# Designing an antibody Fv against a DUF1971 protein

The target is a DUF1971 domain-containing protein from Endozoicomonas: MNTLPEHVSAYKKTKLFTSECCPAAFIKEHSTAEGVWGVLHITKGGLVFCDDETGEDTSLTEGEQAVIAPAMRHHLKLEGYAEFFVEFYR

The starting Fv, with heavy chain (HC) and light chain (LC) each numbered sequentially: VH: QVQLVQSGAEVKKPGASVKVSCKASGYTITEYDMSWVRQAPGQGLEWMGWILLEFEMISYNQKLQGRVTMTTDTSTSTAYMELRSLRSDDTAVYYCARDLDDPSEALAYWGQGTLVTVSS VL: DIVMTQSPDSLAVSLGERATINCKSSQSLYFSNFKKNYLTWYQQKPGQPPKLLIYWASTRASGVPDRFSGSGSGTDFTLTISSLQAEDVAVYYCQSNKLEPSTFGQGTKLEIK

Backbone model:
């Protein structure tokens, strides 16, 4: 899994999403904008973070997170109930 | 009222690049995804990709990957689509389109279209 | 890629009669998490951009006349115009938003008989 560089700062976060009410784009392959890091936070339940560049899947549950590097292709698998949000850094 | 106003027609040679602009008004451009769709003369519609800046998300049609870049200038409320290494079969009308408020990914608002002609 | 196949490629219908356009997808367009079919219908007149008619297979977009309706689920979908009007002459497209790339049907040209 990626780690945040020390020199980036948070500048934005999303509202809280649920696995039942979020943009369908989260479950399709996508990437972050150029130069933007993301941190996915799981606040309830669980989901699977899928790295589309390596093919590795990581199960995340409440309190866990994943770092999304700039231009990294990824998607989520929403197999059960989850609540989550994303913080953005640059 | 939501409006999408695109830049004017372009004539390009093979190998060149084109950058089409789409100026949005009547809403905050970062809050909705902006899609690009093209239509070759007398043909159907082809999805090129979308960008949704509120959540820092981008997706491109893999058939065009490596040749297309989508960006947004929030200070001017303008989206851009750049297509590089143009070929004659890139001749088409290029549309920008914004989705509905509902997360259906249905395209509710369309620009007027920009004809790009690629000829030697 | 999801292949979207419309039938017929063209049809002619008398004013006031019923027009039916079919769309078949190569894969189910149903999202179980959202309980919706991600199938969209558009109308396009010559020289104009497409206009949204129906989304989620059966939800009529705002401002679209009641004579337009959508039905179906999974892989088989139908757009119906219950009483054809002169201004309904257009090409109609279905679109899948289940997978990327998003794909359109080849279009169905509707004419007055």
């Amino acid at each position: 899994m990626n780690t945040l560089p020390e020199h980036v700062s948070a500048y934005k976060k999303t509202k809280l999403f649920t696995s039942e009410c979020c943009p369908a784009a989260f479950i399709k392959e996508h990437s972050t904008a150029e130069g933007v890091w993301g941190v996915l936070h799981i606040t309830k339940g669980g989901l699977v973070f899928c790295d589309d560049e390596t093919g590795e899947d990581t199960s995340l549950t409440e309190g866990e997170q994943a770092v999304i590097a700039p231009a990294m292709r990824h998607h989520l698998k929403l197999e059960g109930y989850a609540e989550f949000f994303v913080e953005f850094y640059r | 009222q939501v409006q999408l106003v695109q830049s004017g027609a372009e004539v390009k040679k093979p190998g060149a690049s084109v950058k089409v602009s789409c100026k949005a008004s009547g809403y905050t451009i970062t809050e909705y995804d902006m899609s690009w769709v093209r239509q070759a003369p007398g043909q159907g519609l082809e999805w090129m990709g979308w960008i949704l800046l509120e959540f820092e998300m981008i997706s491109y049609n893999q058939k065009l990957q490596g040749r297309v870049t989508m960006t947004t200038d929030t200070s001017t409320s303008t989206a851009y689509m750049e297509l590089r290494s143009l070929r004659s079969d890139d001749t088409a009308v290029y549309y920008c389109a914004r989705d509905l408020d509902d997360p259906s990914e249905a395209l509710a608002y369309w620009g007027q279209g920009t004809l790009v002609t690629v000829s030697s | 890629d999801i292949v979207m196949t419309q039938s017929p490629d063209s049809l002619a219908v008398s004013l006031g009669e019923r027009a039916t356009i079919n769309c078949k997808s190569s894969q189910s367009l149903y999202f179980s998490n959202f309980k919706k079919n991600y199938l969209t219908w558009y109308q396009q007149k010559p020289g104009q951009p497409p206009k949204l008619l129906i989304y989620w297979a059966s939800t009529r977009a705002s401002g679209v006349p009641d004579r337009f309706s959508g039905s179906g689920s999974g892989t088989d979908f139908t757009l119906t115009i219950s009483s054809l009007q002169a201004e309904d002459v257009a090409v109609y497209y279905c679109q899948s938003n289940k997978l990327e790339p998003s794909t359109f049907g080849q279009g169905t040209k509707l004419e007055i008989k």

All structures and binding effects here are computational predictions rather than laboratory measurements.

## The aromatic residues of CDR-H2 and CDR-L1

What happens when HC Phe55, in CDR-H2, changes to Met? The variant is a poorer predicted binder. Phe lies against target Thr14, Phe17 and Pro23, whereas Met reaches only the first two, and HC Met57 loses target Ala25. A flexible chain probably covers this patch less well than a ring.

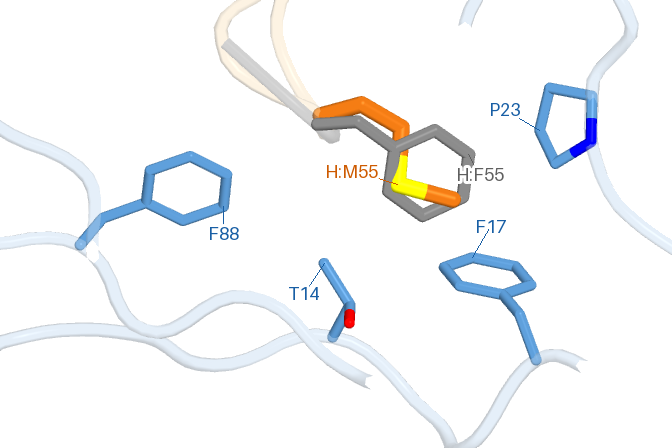
HC Phe55 to Met, with the old side chain gray, the new one orange, and target Thr14, Phe17, Pro23 and Phe88 blue. Each close-up shows one of several predicted models, with close polar atoms joined by dashes; the description keeps to bonds found in a majority of the models.

How does LC Tyr38 to Phe fare in CDR-L1? It is predicted to be highly advantageous and enters the parent sequence, the best design so far. Both rings touch target Ala24, so shedding the hydroxyl may suit this nonpolar spot. HC Glu56 and Glu105 gain packing against target Lys12 and Ala24, respectively, while LC Asn33 moves its hydrogen bond from the backbone of target Leu78 to that of Ser19.

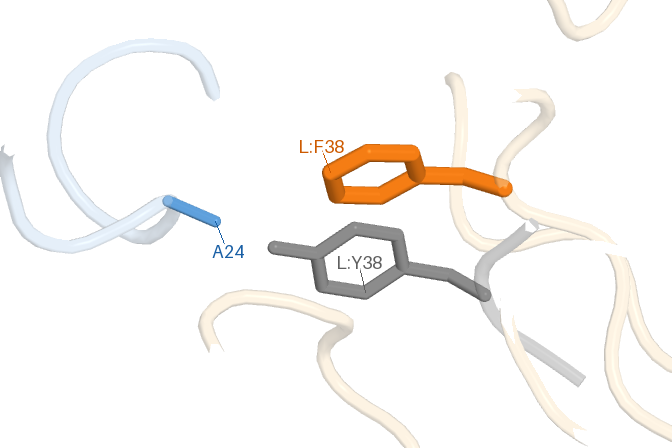
LC Tyr38 to Phe beside target Ala24.

What about HC Phe55 to Trp together with LC Phe34 to Leu? The pair is predicted to be very damaging. The original rings meet target Thr14, Phe17 and Pro23, and target Ala24 and Ile27, respectively, but the variant cannot be placed reliably. Either replacement could be responsible.

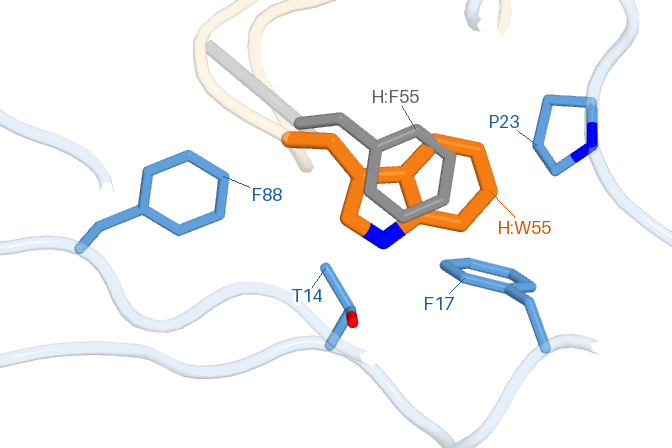
HC Phe55 to Trp near target Thr14, Phe17, Pro23 and Phe88.

What does HC Glu56 to Leu do in CDR-H2? It is predicted to be harmful. Glu forms a salt bridge with target Lys12, hydrogen bonds to Tyr11 and packs against Val36 and Phe88. Leu keeps the backbone bond to target Ala33 and the Phe88 contact, but has no carboxylate for the polar partners. HC Leu53 also loses its backbone bond to target Lys12.

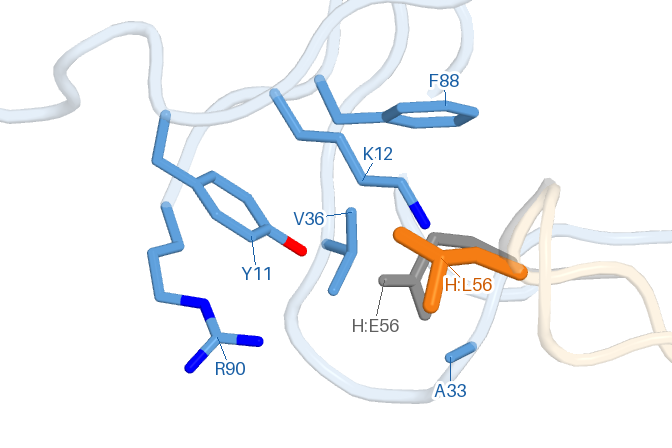
HC Glu56 to Leu among target Tyr11, Lys12, Ala33, Val36 and Phe88.

How does HC Phe55 to Val compare? This replacement gives a poorer predicted binder. Val touches target Phe17 and Phe26 but gives up Thr14 and Pro23. Although HC Leu52 picks up target Pro23, HC Ile58 loses a backbone bond to target Ser31. Like Met, Val seems unable to reproduce the ring's fit.

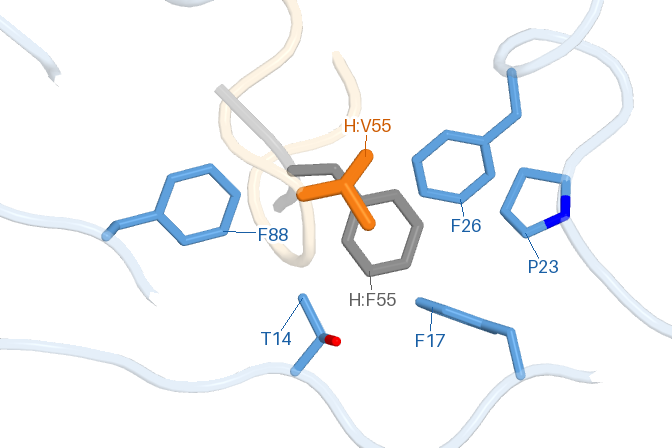
HC Phe55 to Val with target Thr14, Phe17, Pro23 and Phe26.

## The light-chain loops

What follows from LC Asn33 to Val in CDR-L1 plus LC Asn97 to Thr in CDR-L3? Together they are predicted to be damaging. Val still touches target Leu78 but cannot make Asn's hydrogen bond to the target Ser19 backbone, while Thr keeps the backbone bond to target Lys28. The missing bond is a plausible cause, though neither replacement is tested alone.

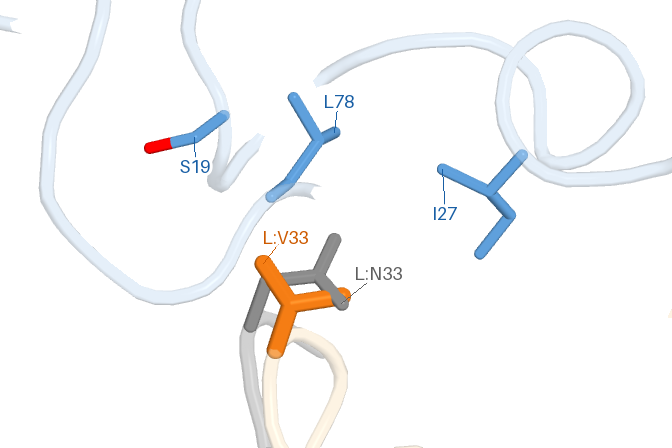
LC Asn33 to Val near target Ser19, Ile27 and Leu78.

What if the charge is reversed in CDR-L3, with LC Glu100 to Lys? The variant is a much poorer predicted binder. Contact with target Glu29 remains, but the salt bridge and packing with target Lys28 disappear. A positive charge is probably unwelcome so close to that lysine.

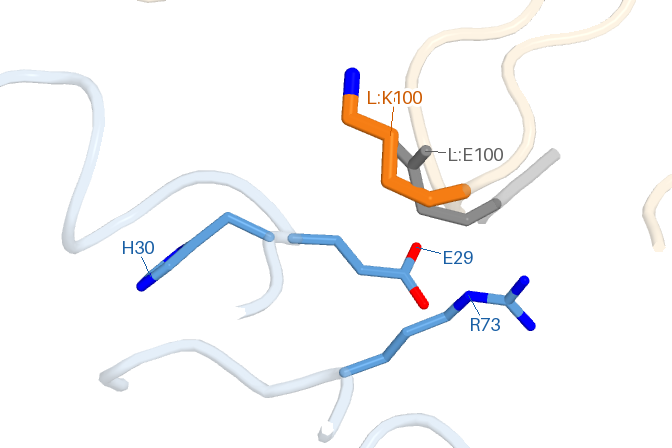
LC Glu100 to Lys near target Glu29, His30 and Arg73, with the old binder laid onto the new pose.

What comes of adding a hydroxyl in CDR-L1, with LC Phe31 to Tyr? The replacement is predicted to be helpful and joins the parent sequence. Either ring rests on target Ile27 and no new hydrogen bond appears, so the contacts leave the gain unexplained.

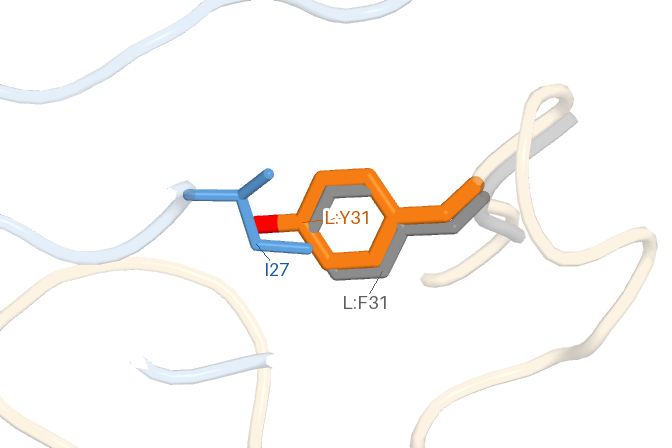
LC Phe31 to Tyr beside target Ile27.

## The CDR-H2 backbone and the CDR-L1 rings

What is the effect of shortening HC Glu56 to Asp? It is predicted to be severely harmful, and the complex has no dependable pose. Asp keeps the charge but is one methylene shorter, so it may fail to reach target Tyr11 and Lys12 while the backbone pairs with Ala33.

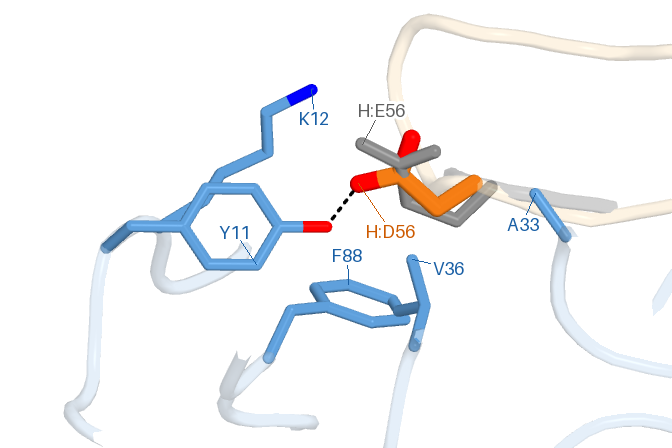
HC Glu56 to Asp with target Tyr11, Lys12, Ala33, Val36 and Phe88.

And HC Glu56 to Pro? This is predicted to be very damaging, again leaving the binding arrangement uncertain. Pro lacks both the carboxylate and a backbone NH, and it restricts the chain's shape. It could therefore upset the pairing with target Ala33 as well as the side-chain bonds.

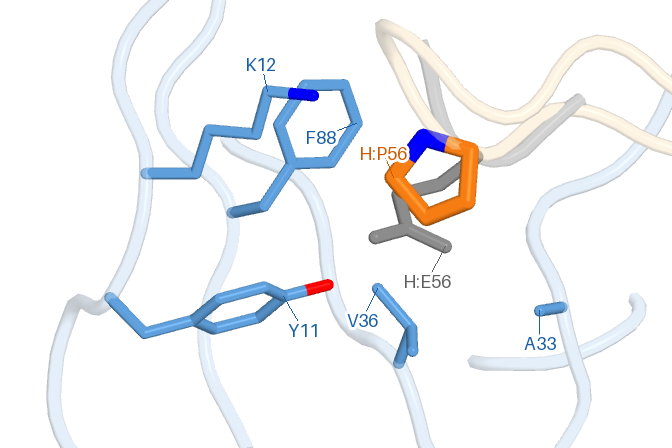
HC Glu56 to Pro with target Tyr11, Lys12, Ala33, Val36 and Phe88.

How does the design respond to LC Tyr31 to Ser? It becomes a far poorer predicted binder. Ser only grazes target Ile27, which both Phe and Tyr cover, suggesting that the ring matters more than a hydroxyl alone. LC Asn97 gains a backbone bond to target Lys28, but HC Ser59 and Gln62 lose their hydrogen bonds to target Glu29 and Arg73, respectively.

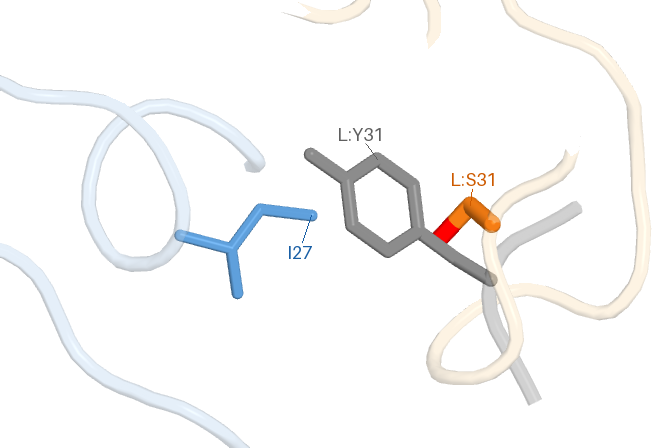
LC Tyr31 to Ser beside target Ile27.

What does a polar side chain bring in CDR-H2, with HC Leu53 to Asn? The replacement is predicted to be harmful. The backbone bond to target Lys12 survives, although HC Gln62, in the framework, loses its bond to target Arg73. The local contacts offer no explanation; Leu may help support the loop.

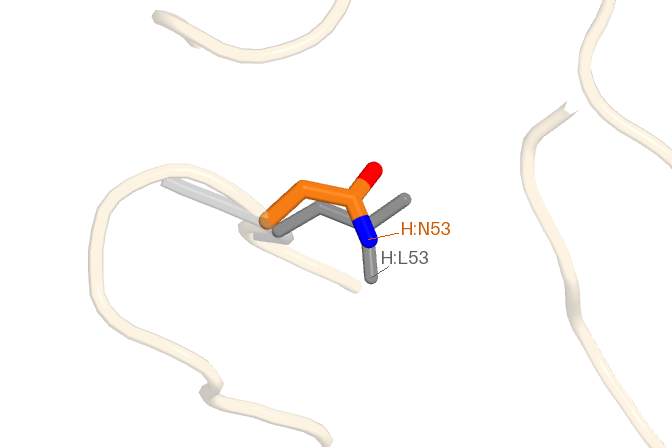
HC Leu53 to Asn, with no target residue close enough to be drawn.

What about LC Phe34 to Tyr in CDR-L1? The variant is a poorer predicted binder. Tyr keeps target Ala24 and Ile27 and adds hydrogen bonds to the backbone of Cys22 and Ala24. However, packing against target Cys22 goes, as does the bond from HC Gln62 to target Arg73. The new bonds may not repay the cost of taking the hydroxyl out of water.

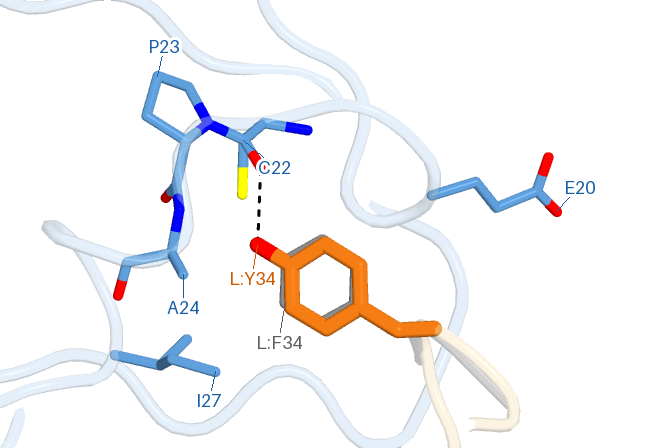
LC Phe34 to Tyr near target Glu20, Cys22, Pro23, Ala24 and Ile27.

How do HC Leu52 to Ile and HC Ser59 to Leu work together in CDR-H2? They are predicted to be highly damaging, and no reliable pose emerges. In the parent sequence, HC Leu52 only brushes target Ala25, while HC Ser59 bonds to the target Glu29 backbone and touches His30. Trading that small hydroxyl for a bulky hydrocarbon is a likely problem, but the two effects cannot be separated.

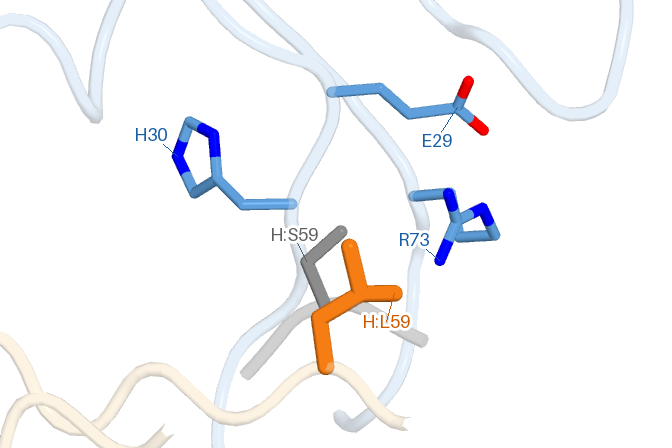
HC Ser59 to Leu near target Glu29, His30 and Arg73.

## CDR-L3 and the first loop of each chain

What happens when a CDR-L3 side chain is removed, with LC Leu99 to Gly? The replacement is predicted to be advantageous and is carried forward. Neither residue touches the target consistently, so any benefit is probably indirect, perhaps through the extra backbone freedom of Gly.

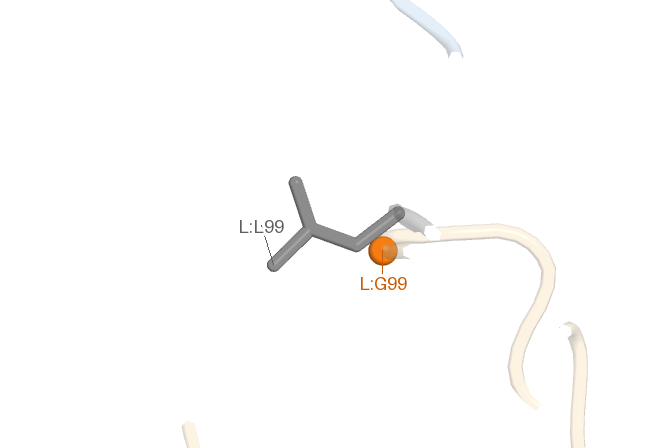
LC Leu99 to Gly, with no target residue close enough to be drawn.

How about HC Asp33 to Glu in CDR-H1, combined with LC Glu100 to Ser? This variant is a better predicted binder and becomes the parent sequence. Both acids at HC 33 only skim target Ala25, and both residues at LC 100 touch target Glu29, so the contacts credit neither replacement. The earlier salt bridge to target Lys28 is already absent beforehand, and LC 100 apparently need not be acidic.

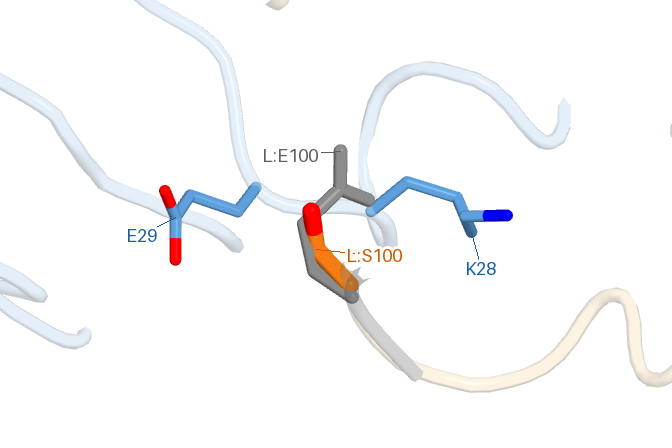
LC Glu100 to Ser beside target Lys28 and Glu29.

What does LC Asn33 to Phe do in CDR-L1? It is predicted to be harmful. Phe packs against target Ser19 and Leu78 but, like Val, cannot make the hydrogen bond to the Ser19 backbone. LC Phe34 and Phe38 also lose target Cys22 and Ala24, respectively, suggesting that the added bulk disturbs the loop.

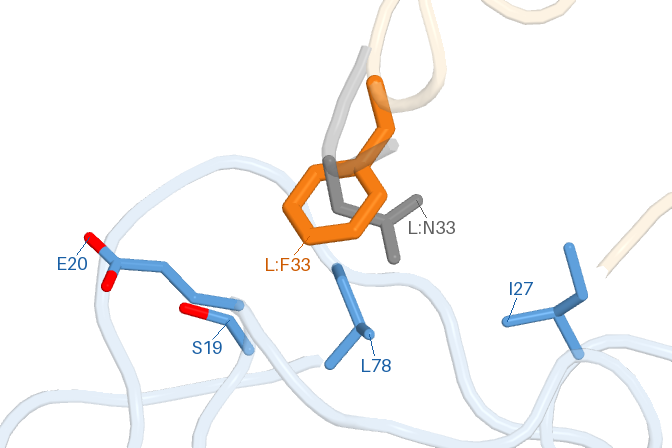
LC Asn33 to Phe near target Ser19, Glu20, Ile27 and Leu78.

## What the target favors

The best design carries HC Asp33 to Glu, LC Phe31 to Tyr, LC Tyr38 to Phe, LC Leu99 to Gly and LC Glu100 to Ser. It is a much better predicted binder than the starting Fv, with a confidently modelled interface.

Its sequence is: VH: QVQLVQSGAEVKKPGASVKVSCKASGYTITEYEMSWVRQAPGQGLEWMGWILLEFEMISYNQKLQGRVTMTTDTSTSTAYMELRSLRSDDTAVYYCARDLDDPSEALAYWGQGTLVTVSS VL: DIVMTQSPDSLAVSLGERATINCKSSQSLYYSNFKKNFLTWYQQKPGQPPKLLIYWASTRASGVPDRFSGSGSGTDFTLTISSLQAEDVAVYYCQSNKGSPSTFGQGTKLEIK

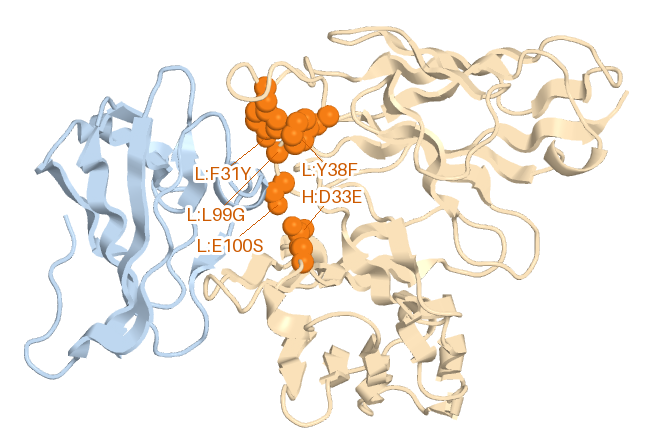
The final complex, with the target pale blue, the binder pale orange and side chains that differ from the start shown as orange spheres.

The predictions favor an intact CDR-H2, where the backbones of HC Glu56 and Ile58 pair with target Ala33 and Ser31. HC 56 appears to need the charge and reach of Glu for target Tyr11 and Lys12, and HC 55 a Phe ring for target Thr14, Phe17 and Pro23. Leu is preferred to Asn at HC 53, and keeping the small, polar HC Ser59 is prudent.

In CDR-L1, they favor rings against target Ala24 and Ile27: Tyr at LC 31, but Phe at LC 34 and 38. LC 33 does best as Asn, bonding to the target Ser19 backbone. CDR-L3 accepts small residues, with Gly favored at LC 99 and Ser at LC 100 supported only alongside HC Glu33.

The predictions argue against shortening HC Glu56 or removing its charge, giving up the rings at HC 55 or LC 31, adding a hydroxyl at LC 34 or 38, making LC 33 hydrophobic, and placing Lys at LC 100.